Student: The target is a tRNA-splicing endonuclease subunit Sen15 domain-containing protein from Komagataella.

Target sequence: MSLLDVVQTNLEHFHFWTHVNILDDFVIQGYPKESLTKNTAQDTLEFVYPAHISQNLSLSDIEGIFNRIDRLLGVRPKRIVIGVVTDDGSVVYYFAHEGLIKPSKV

Starting nanobody: QVQLQESGGGLVQAGGSLRLSCAASGSTFGIRSMGWYRQAPGKEREFVAAIKRDGGTYYADSVKGRFTISRDNAKNTVYLQMNSLKPEDTAVYYCAVVRQVGGIRQYWGQGTQVTVSS

Modelled complex:
């Protein structure tokens, strides 16, 4: 089961995101059941990058994700979510901005 | 807010061609890109191609060189020219539009069936 499949399943079936789809084999896009932050509109499309807990994501790796979304869809989100898959298959979520990562709920 | 209508699907022999169309109506201001996804039975929906407002295009590796995406801005319509079709191209093809007026919003069509027989 790929990291994409694990995170997609978690978002869709455990966190009840809607319109959950994989974008070009690198991120999951979808709508959270409720806005992830108080100031985010309810219908804002969110993007989730799956990573394994053993991986080291550099700031340039994160920037590359933003660049790829922009290249594919013509939009650059203000932030994305990183879905970190642990060894027992659980997923922990973090907000990532260009140059900054913070804990996230989903 | 954005309504999408796909057309042009059908049955075609391997090696043949089809041209899909998707017309956008409603709140079309702020559209940043239009594109196509496809979903074969028992598979996840996958990205196929997109065309951005500035005319830039992007293609999934599996369709590069065979499919061409284009846009008619006056009609708010995106096209997918599919050449050298293979049985593995069989899927429901969905038009998608990304619109940004503040937040980012994606809209989907109802899909059109493409069937490629060997």
């Amino acid at each position: 089961m790929s990291l994409l499949d694990v995170v997609q399943t978690n978002l869709e079936h455990f966190h009840f995101w809607t319109h959950v789809n994989i974008l070009d084999d690198f991120v999951i896009q979808g709508y959270p059941k409720e806005s992830l932050t108080k100031n985010t509109a309810q219908d804002t499309l969110e993007f989730v990058y799956p990573a394994h807990i053993s991986q080291n994501l550099s700031l340039s790796d994160i920037e590359g994700i933003f660049n790829r979304i922009d290249r594919l869809l013509g939009v650059r989100p203000k932030r994305i979510v990183i879905g970190v898959v642990t060894d027992d298959g659980s997923v922990v979520y973090y907000f990532a901005h260009e140059g900054l990562i913070k804990p996230s709920k989903v | 807010q954005v309504q999408l209508q796909e057309s042009g699907g059908g049955l075609v022999q391997a090696g043949g061609s089809l041209r899909l169309s998707c017309a956008a109506s409603g709140s079309t201001f702020g559209i940043r890109s239009m594109g196509w996804y496809r979903q074969a039975p028992g598979k996840e929906r996958e990205f196929v191609a997109a065309i951005k407002r500035d005319g830039g295009t992007y293609y999934a590796d599996s369709v590069k060189g065979r499919f061409t995406i284009s846009r008619d801005n006056a009609k708010n319509t995106v096209y997918l020219q599919m050449n050298s079709l293979k049985p593995e191209d069989t899927a429901v093809y969905y038009c998608a539009v990304v619109r940004q007026v503040g937040g980012i919003r994606q809209y989907w069509g109802q899909g059109t069936q493409v069937t490629v027989s060997s």

Tutor: Every structure and binding outcome here is a computed prediction, not an experimental measurement.

Student: Is the binder change F29->D + Y58->N + V98->Y beneficial, detrimental or neutral?

Tutor: Beneficial, by prediction, so this candidate becomes the running best. In CDR3, V98 rests against target L73 and V75, whereas tyrosine keeps L73, reaches L45 and hydrogen-bonds to Q29. In CDR2, position 58 trades its bond with target D24 for one with the R71 backbone, staying against L72. Binder position 29 makes no lasting contact either way. The swaps arrive together, so none takes sole credit.

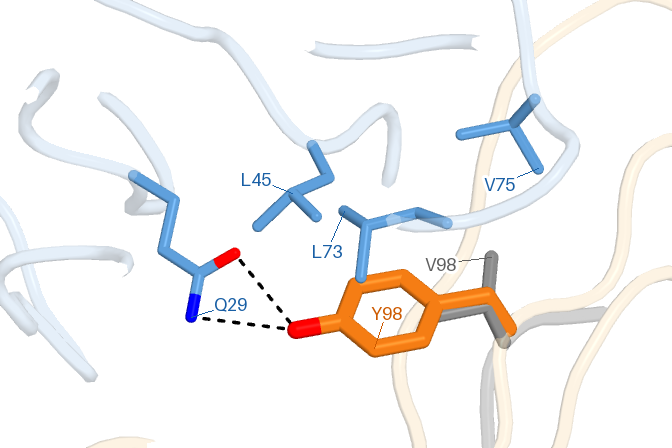
Binder V98->Y, with the old side chain in gray, the new one in orange, and target Q29, L45, L73 and V75 in blue. Only one of the repeated predictions is pictured each time, with dashes for its possible hydrogen bonds; the text goes by what most predictions agree on, which may be fewer bonds.

Student: If I introduce Y98->L + G103->D + R105->K, what happens to binding?

Tutor: Predicted binding decreases sharply. Leucine at 98 touches target L73 and V75 but loses L45 and has no polar group for Q29. Binder D103 adds hydrogen bonds to target T44 and the A41 backbone, and K105 preserves a salt bridge with target D43. Those additions apparently cannot make up for the missing tyrosine.

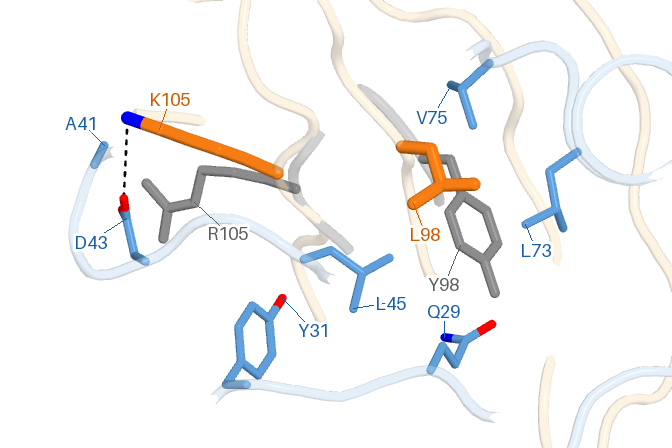
Binder Y98->L + R105->K with target Q29, D43, L45, L73 and V75.

Student: Does N58->Y + Y98->V + Q100->D make this a weaker binder?

Tutor: Yes, a weaker binder in the model. The two reversions give up their hydrogen bonds to target Q29 and the R71 backbone, although Y58 regains target D24. Binder Q100 lies against target V75 and bonds to the R76 backbone, while the shorter aspartate only grazes V75.

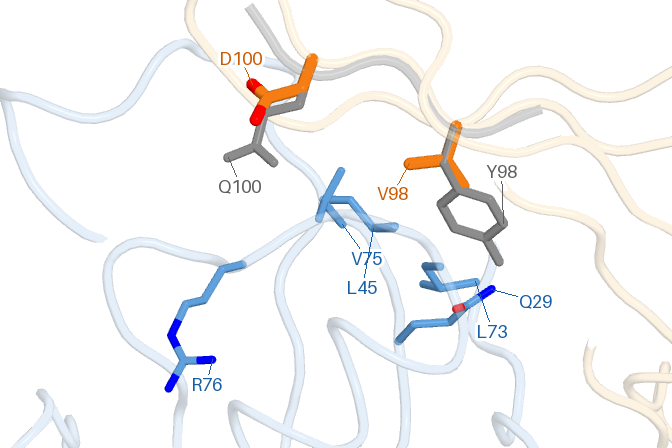
Binder Y98->V + Q100->D with target Q29, L45, L73, V75 and R76.

Student: What is the expected outcome of R105->K alone, relative to the running best?

Tutor: Likely comparable, so R105 stays. The arginine forms a salt bridge with target D43, while lysine here merely brushes Y31, Q42 and D43. That suggests the bridge contributes little.

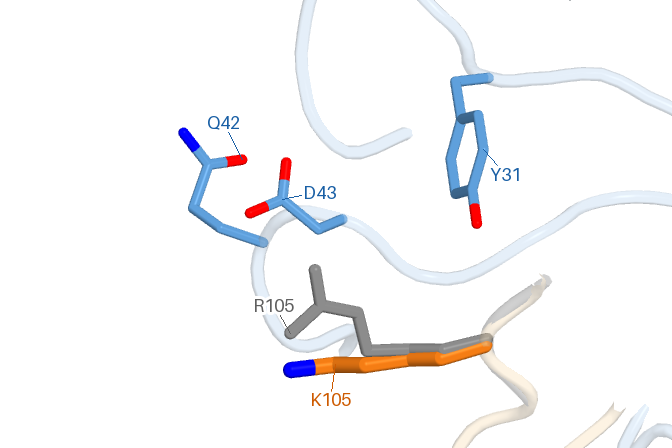
Binder R105->K with target Y31, Q42 and D43.

Student: Which label fits Q106->L: beneficial, detrimental or neutral?

Tutor: Beneficial in the prediction, and the swap carries forward. Both versions of this CDR3 residue sit against target L45 and bond to target Y31 through their own backbone. The contacts therefore don't explain the gain, though a nonpolar side chain may be a better neighbor for L45.

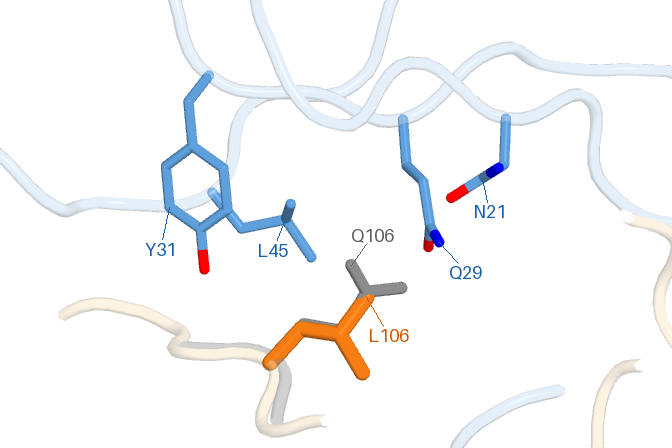
Binder Q106->L with target N21, Q29, Y31 and L45.

Student: Suppose I introduce S33->G + Y98->R + I104->V. What happens?

Tutor: Modelled binding drops steeply. In CDR1, glycine loses the serine's hydrogen bond to the target L73 backbone. R98 still bonds to target Q29 but leaves L45 and brings a charge beside the nonpolar L73 and V75. V104 keeps its backbone pairing with target L45, while its side chain shifts from L45 to F47. Binder R32 and Y37 also lose hydrogen bonds, so there are several possible causes.

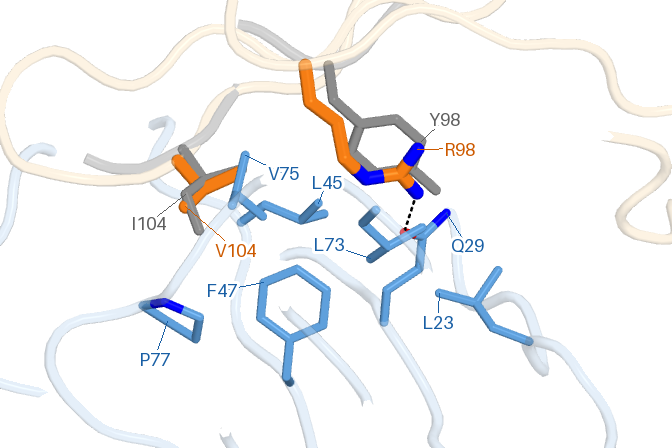
Binder I104->V + Y98->R with target Q29, L45, F47, L73, V75 and P77.

Student: Might N58->Y + G103->V + L106->Q weaken binding?

Tutor: Yes, it is predicted to be much weaker, and the nanobody docks differently. Binder N58 bonds to the backbones of target R71 and L72, whereas Y58 lies along N67, D70 and R71, bonding to D70. V103 meets target Q29, and Q106 leaves target Y31 and L45 for D24. With the whole binder repositioned, no single swap can be blamed.

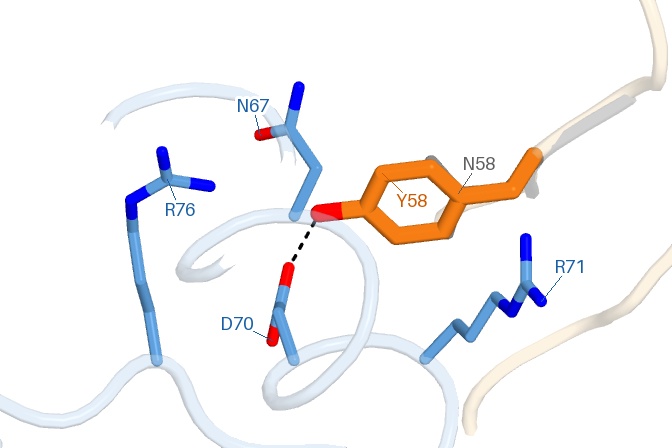
Binder N58->Y, with the old binder laid onto the new pose, beside target N67, D70, R71 and R76.

Student: How is S33->L expected to compare with the running best?

Tutor: Likely impaired. Leucine touches target L73 but cannot replace the serine's bond to its backbone. Binder Y37, in the framework, also loses its hold on target L23 and Q29. A small polar side chain seems to suit this spot better than a bulky nonpolar one.

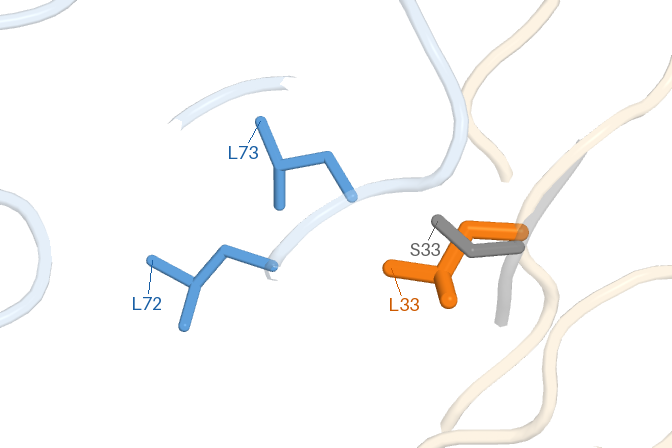
Binder S33->L with target L72 and L73.

Student: Would you call V101->R beneficial, detrimental or neutral?

Tutor: Neutral, as computed, and the running best is unchanged. Neither side chain at this CDR3 position settles against the target, which probably explains why the added size and charge matter so little.

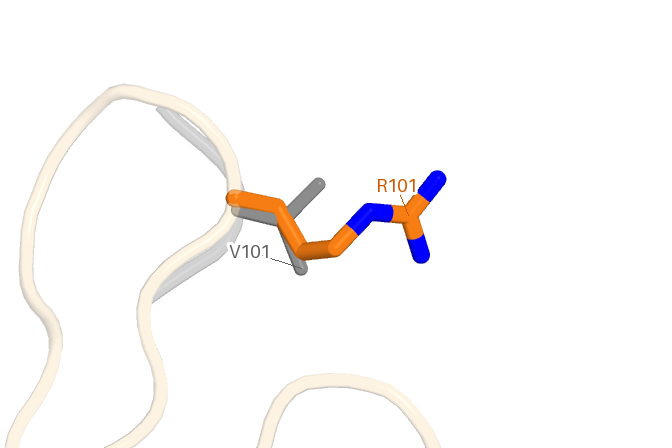
Binder V101->R, with no target residue near enough to draw.

Student: What happens to binding if I introduce Y98->H?

Tutor: It is predicted to decrease. Histidine keeps the hydrogen bond to target Q29 and the contact with L73, but its smaller ring misses L45. This lone swap suggests that the bond is only part of what tyrosine supplies, and that its reach across the nonpolar surface matters too.

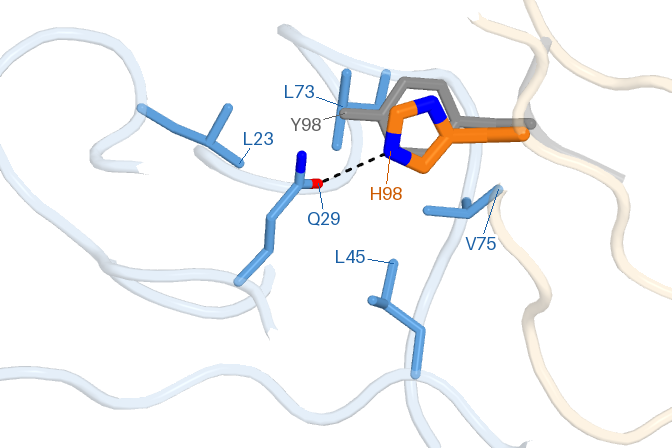
Binder Y98->H with target L23, Q29, L45, L73 and V75.

Student: Could you tell me whether Y98->I makes a weaker binder?

Tutor: Yes, a far weaker one by prediction. Isoleucine lies against target L73 and V75 but loses both L45 and the Q29 bond, and several other binder contacts rearrange. Set beside histidine's smaller setback, this suggests the site favors an aromatic ring with a polar group over nonpolar bulk alone.

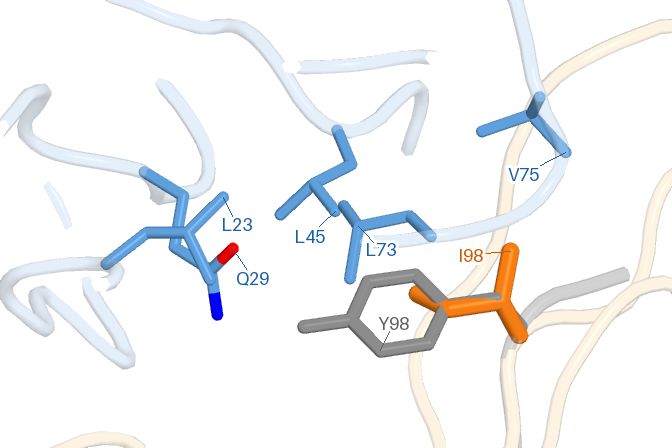
Binder Y98->I with target L23, Q29, L45, L73 and V75.

Student: What should I expect from N58->Q relative to the running best?

Tutor: Likely comparable, so N58 remains. The longer glutamine rests on target R71 and L72 without the asparagine's bonds to their backbones. Those bonds may be dispensable, or the extra packing may offset their loss.

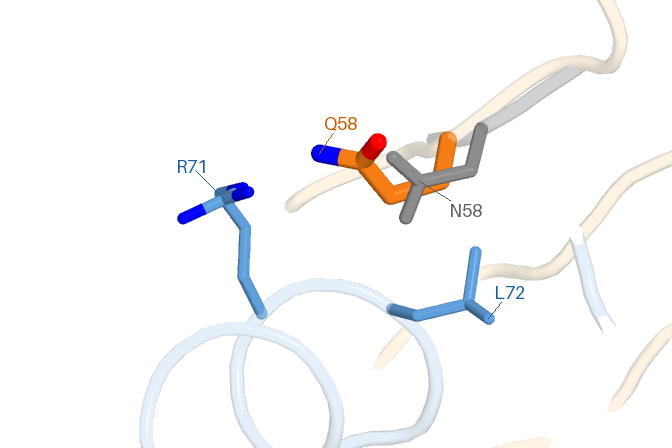
Binder N58->Q with target R71 and L72.

Student: Choose a label for A50->L + V101->R + G103->N: beneficial, detrimental or neutral.

Tutor: Beneficial in the model, and all three swaps enter the running best. In CDR2, A50 hardly reaches target L72, while leucine extends to L73, a natural nonpolar partner. In CDR3, N103 settles against target T44, which glycine only skims. R101 still has no stable contact, and binder R32 loses its hold on target G74. Added packing at 50 or 103 plausibly explains the gain, but neither is tested alone.

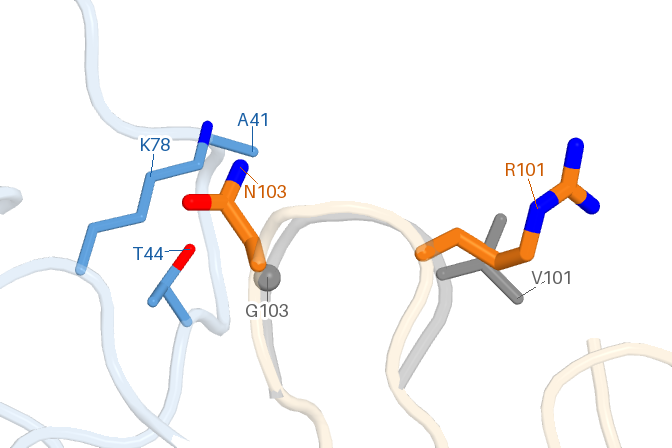
Binder G103->N + V101->R with target A41, T44 and K78.

Student: Say I introduce R32->K + S33->A + Y98->I. What does binding do?

Tutor: It falls a long way in the prediction. K32 touches target V75 as arginine does, but A33 lacks the hydroxyl that bonds to the target L73 backbone. I98 retains only target V75, giving up Q29, L45 and L73. That fits isoleucine's earlier result, though the other swaps may contribute.

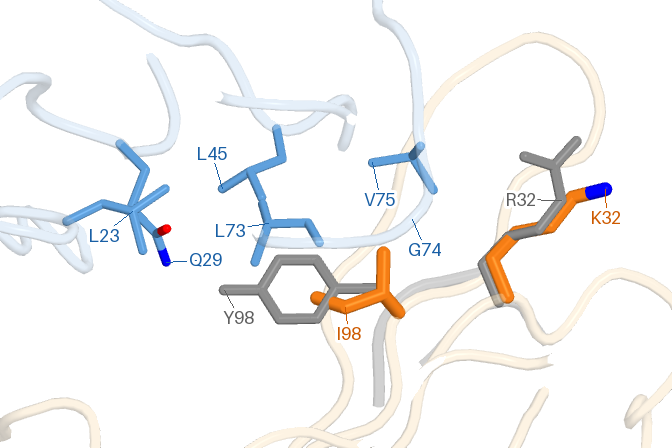
Binder Y98->I + R32->K with target Q29, L45, L73, G74 and V75.

Student: I wonder whether L50->W + K52->R + R105->D makes the binder weaker.

Tutor: Yes, much weaker as modelled. W50 still meets target L73, and R52 keeps the bond to the target R71 backbone while losing G74. Position 105 stays at the fringe. Binder Y37 loses target L23 and binder R45 loses its bond to target N21, though CDR3 gains hydrogen bonds. The contacts don't clearly explain so large a drop. Crowding by tryptophan and repulsion between D105 and target D43 are both possible.

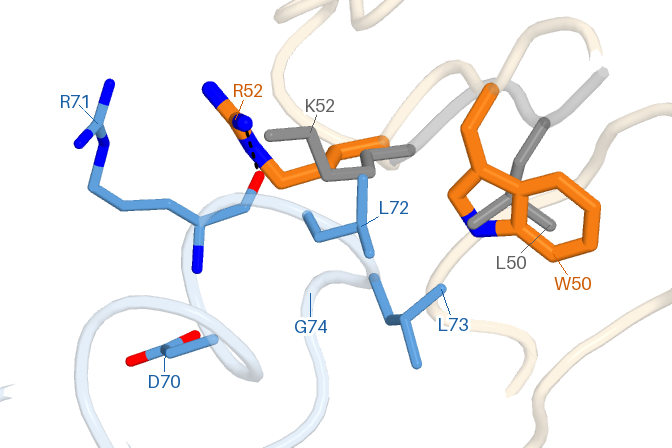
Binder K52->R + L50->W with target D70, R71, L72, L73 and G74.

Student: What is the expected outcome of K52->M against the running best?

Tutor: Likely comparable, so K52 is kept. Methionine gives up target R71, including the backbone hydrogen bond, but stays against L73 and G74. The lysine's long nonpolar stem may matter more than its charged tip.

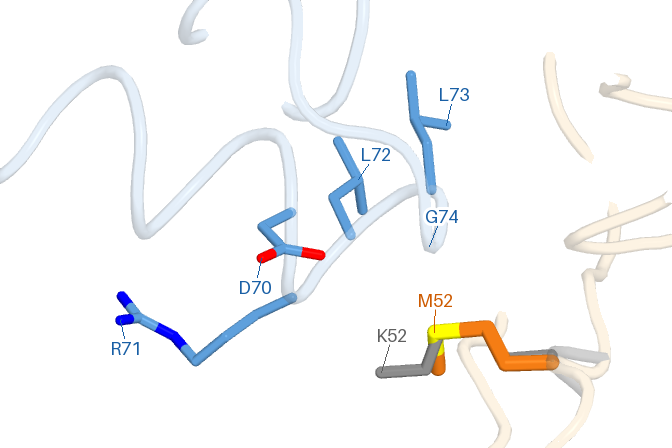
Binder K52->M with target D70, R71, L72, L73 and G74.

Student: Which candidate is best overall?

Tutor: The one carrying F29->D + A50->L + Y58->N + V98->Y + V101->R + G103->N + Q106->L. It is predicted to bind far better than the starting nanobody, and its interface is modelled with confidence.

Final sequence: QVQLQESGGGLVQAGGSLRLSCAASGSTDGIRSMGWYRQAPGKEREFVALIKRDGGTNYADSVKGRFTISRDNAKNTVYLQMNSLKPEDTAVYYCAVYRQRGNIRLYWGQGTQVTVSS

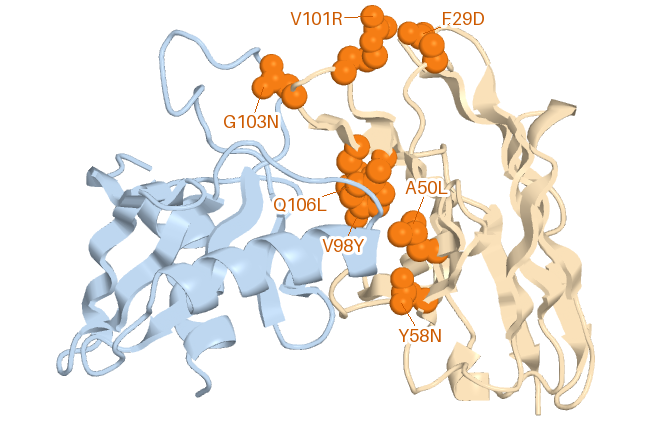
The final complex, with the target pale blue, the binder pale orange and the side chains that differ from the start as orange spheres.

Student: So what does this target want from a binder?

Tutor: The predictions favor covering the target's nonpolar L45, L73 and V75 while hydrogen-bonding to Q29 and nearby backbone. The clearest preference is tyrosine at binder position 98, which does both. Single swaps also favor a small polar serine over leucine at 33, and leucine over glutamine at 106. Binder L50, Q100, N103 and I104 extend the contact, with I104 pairing backbone to backbone with target L45, but their support comes only from combined swaps.

There is more latitude elsewhere on the binder: asparagine or glutamine at 58, lysine or methionine at 52, arginine or lysine at 105, and valine or arginine at 101. The predictions argue against replacing Y98, especially with an aliphatic residue, and against bulk at 33. Less directly, they disfavor tyrosine at 58 and the combination of tryptophan at 50, arginine at 52 and aspartate at 105.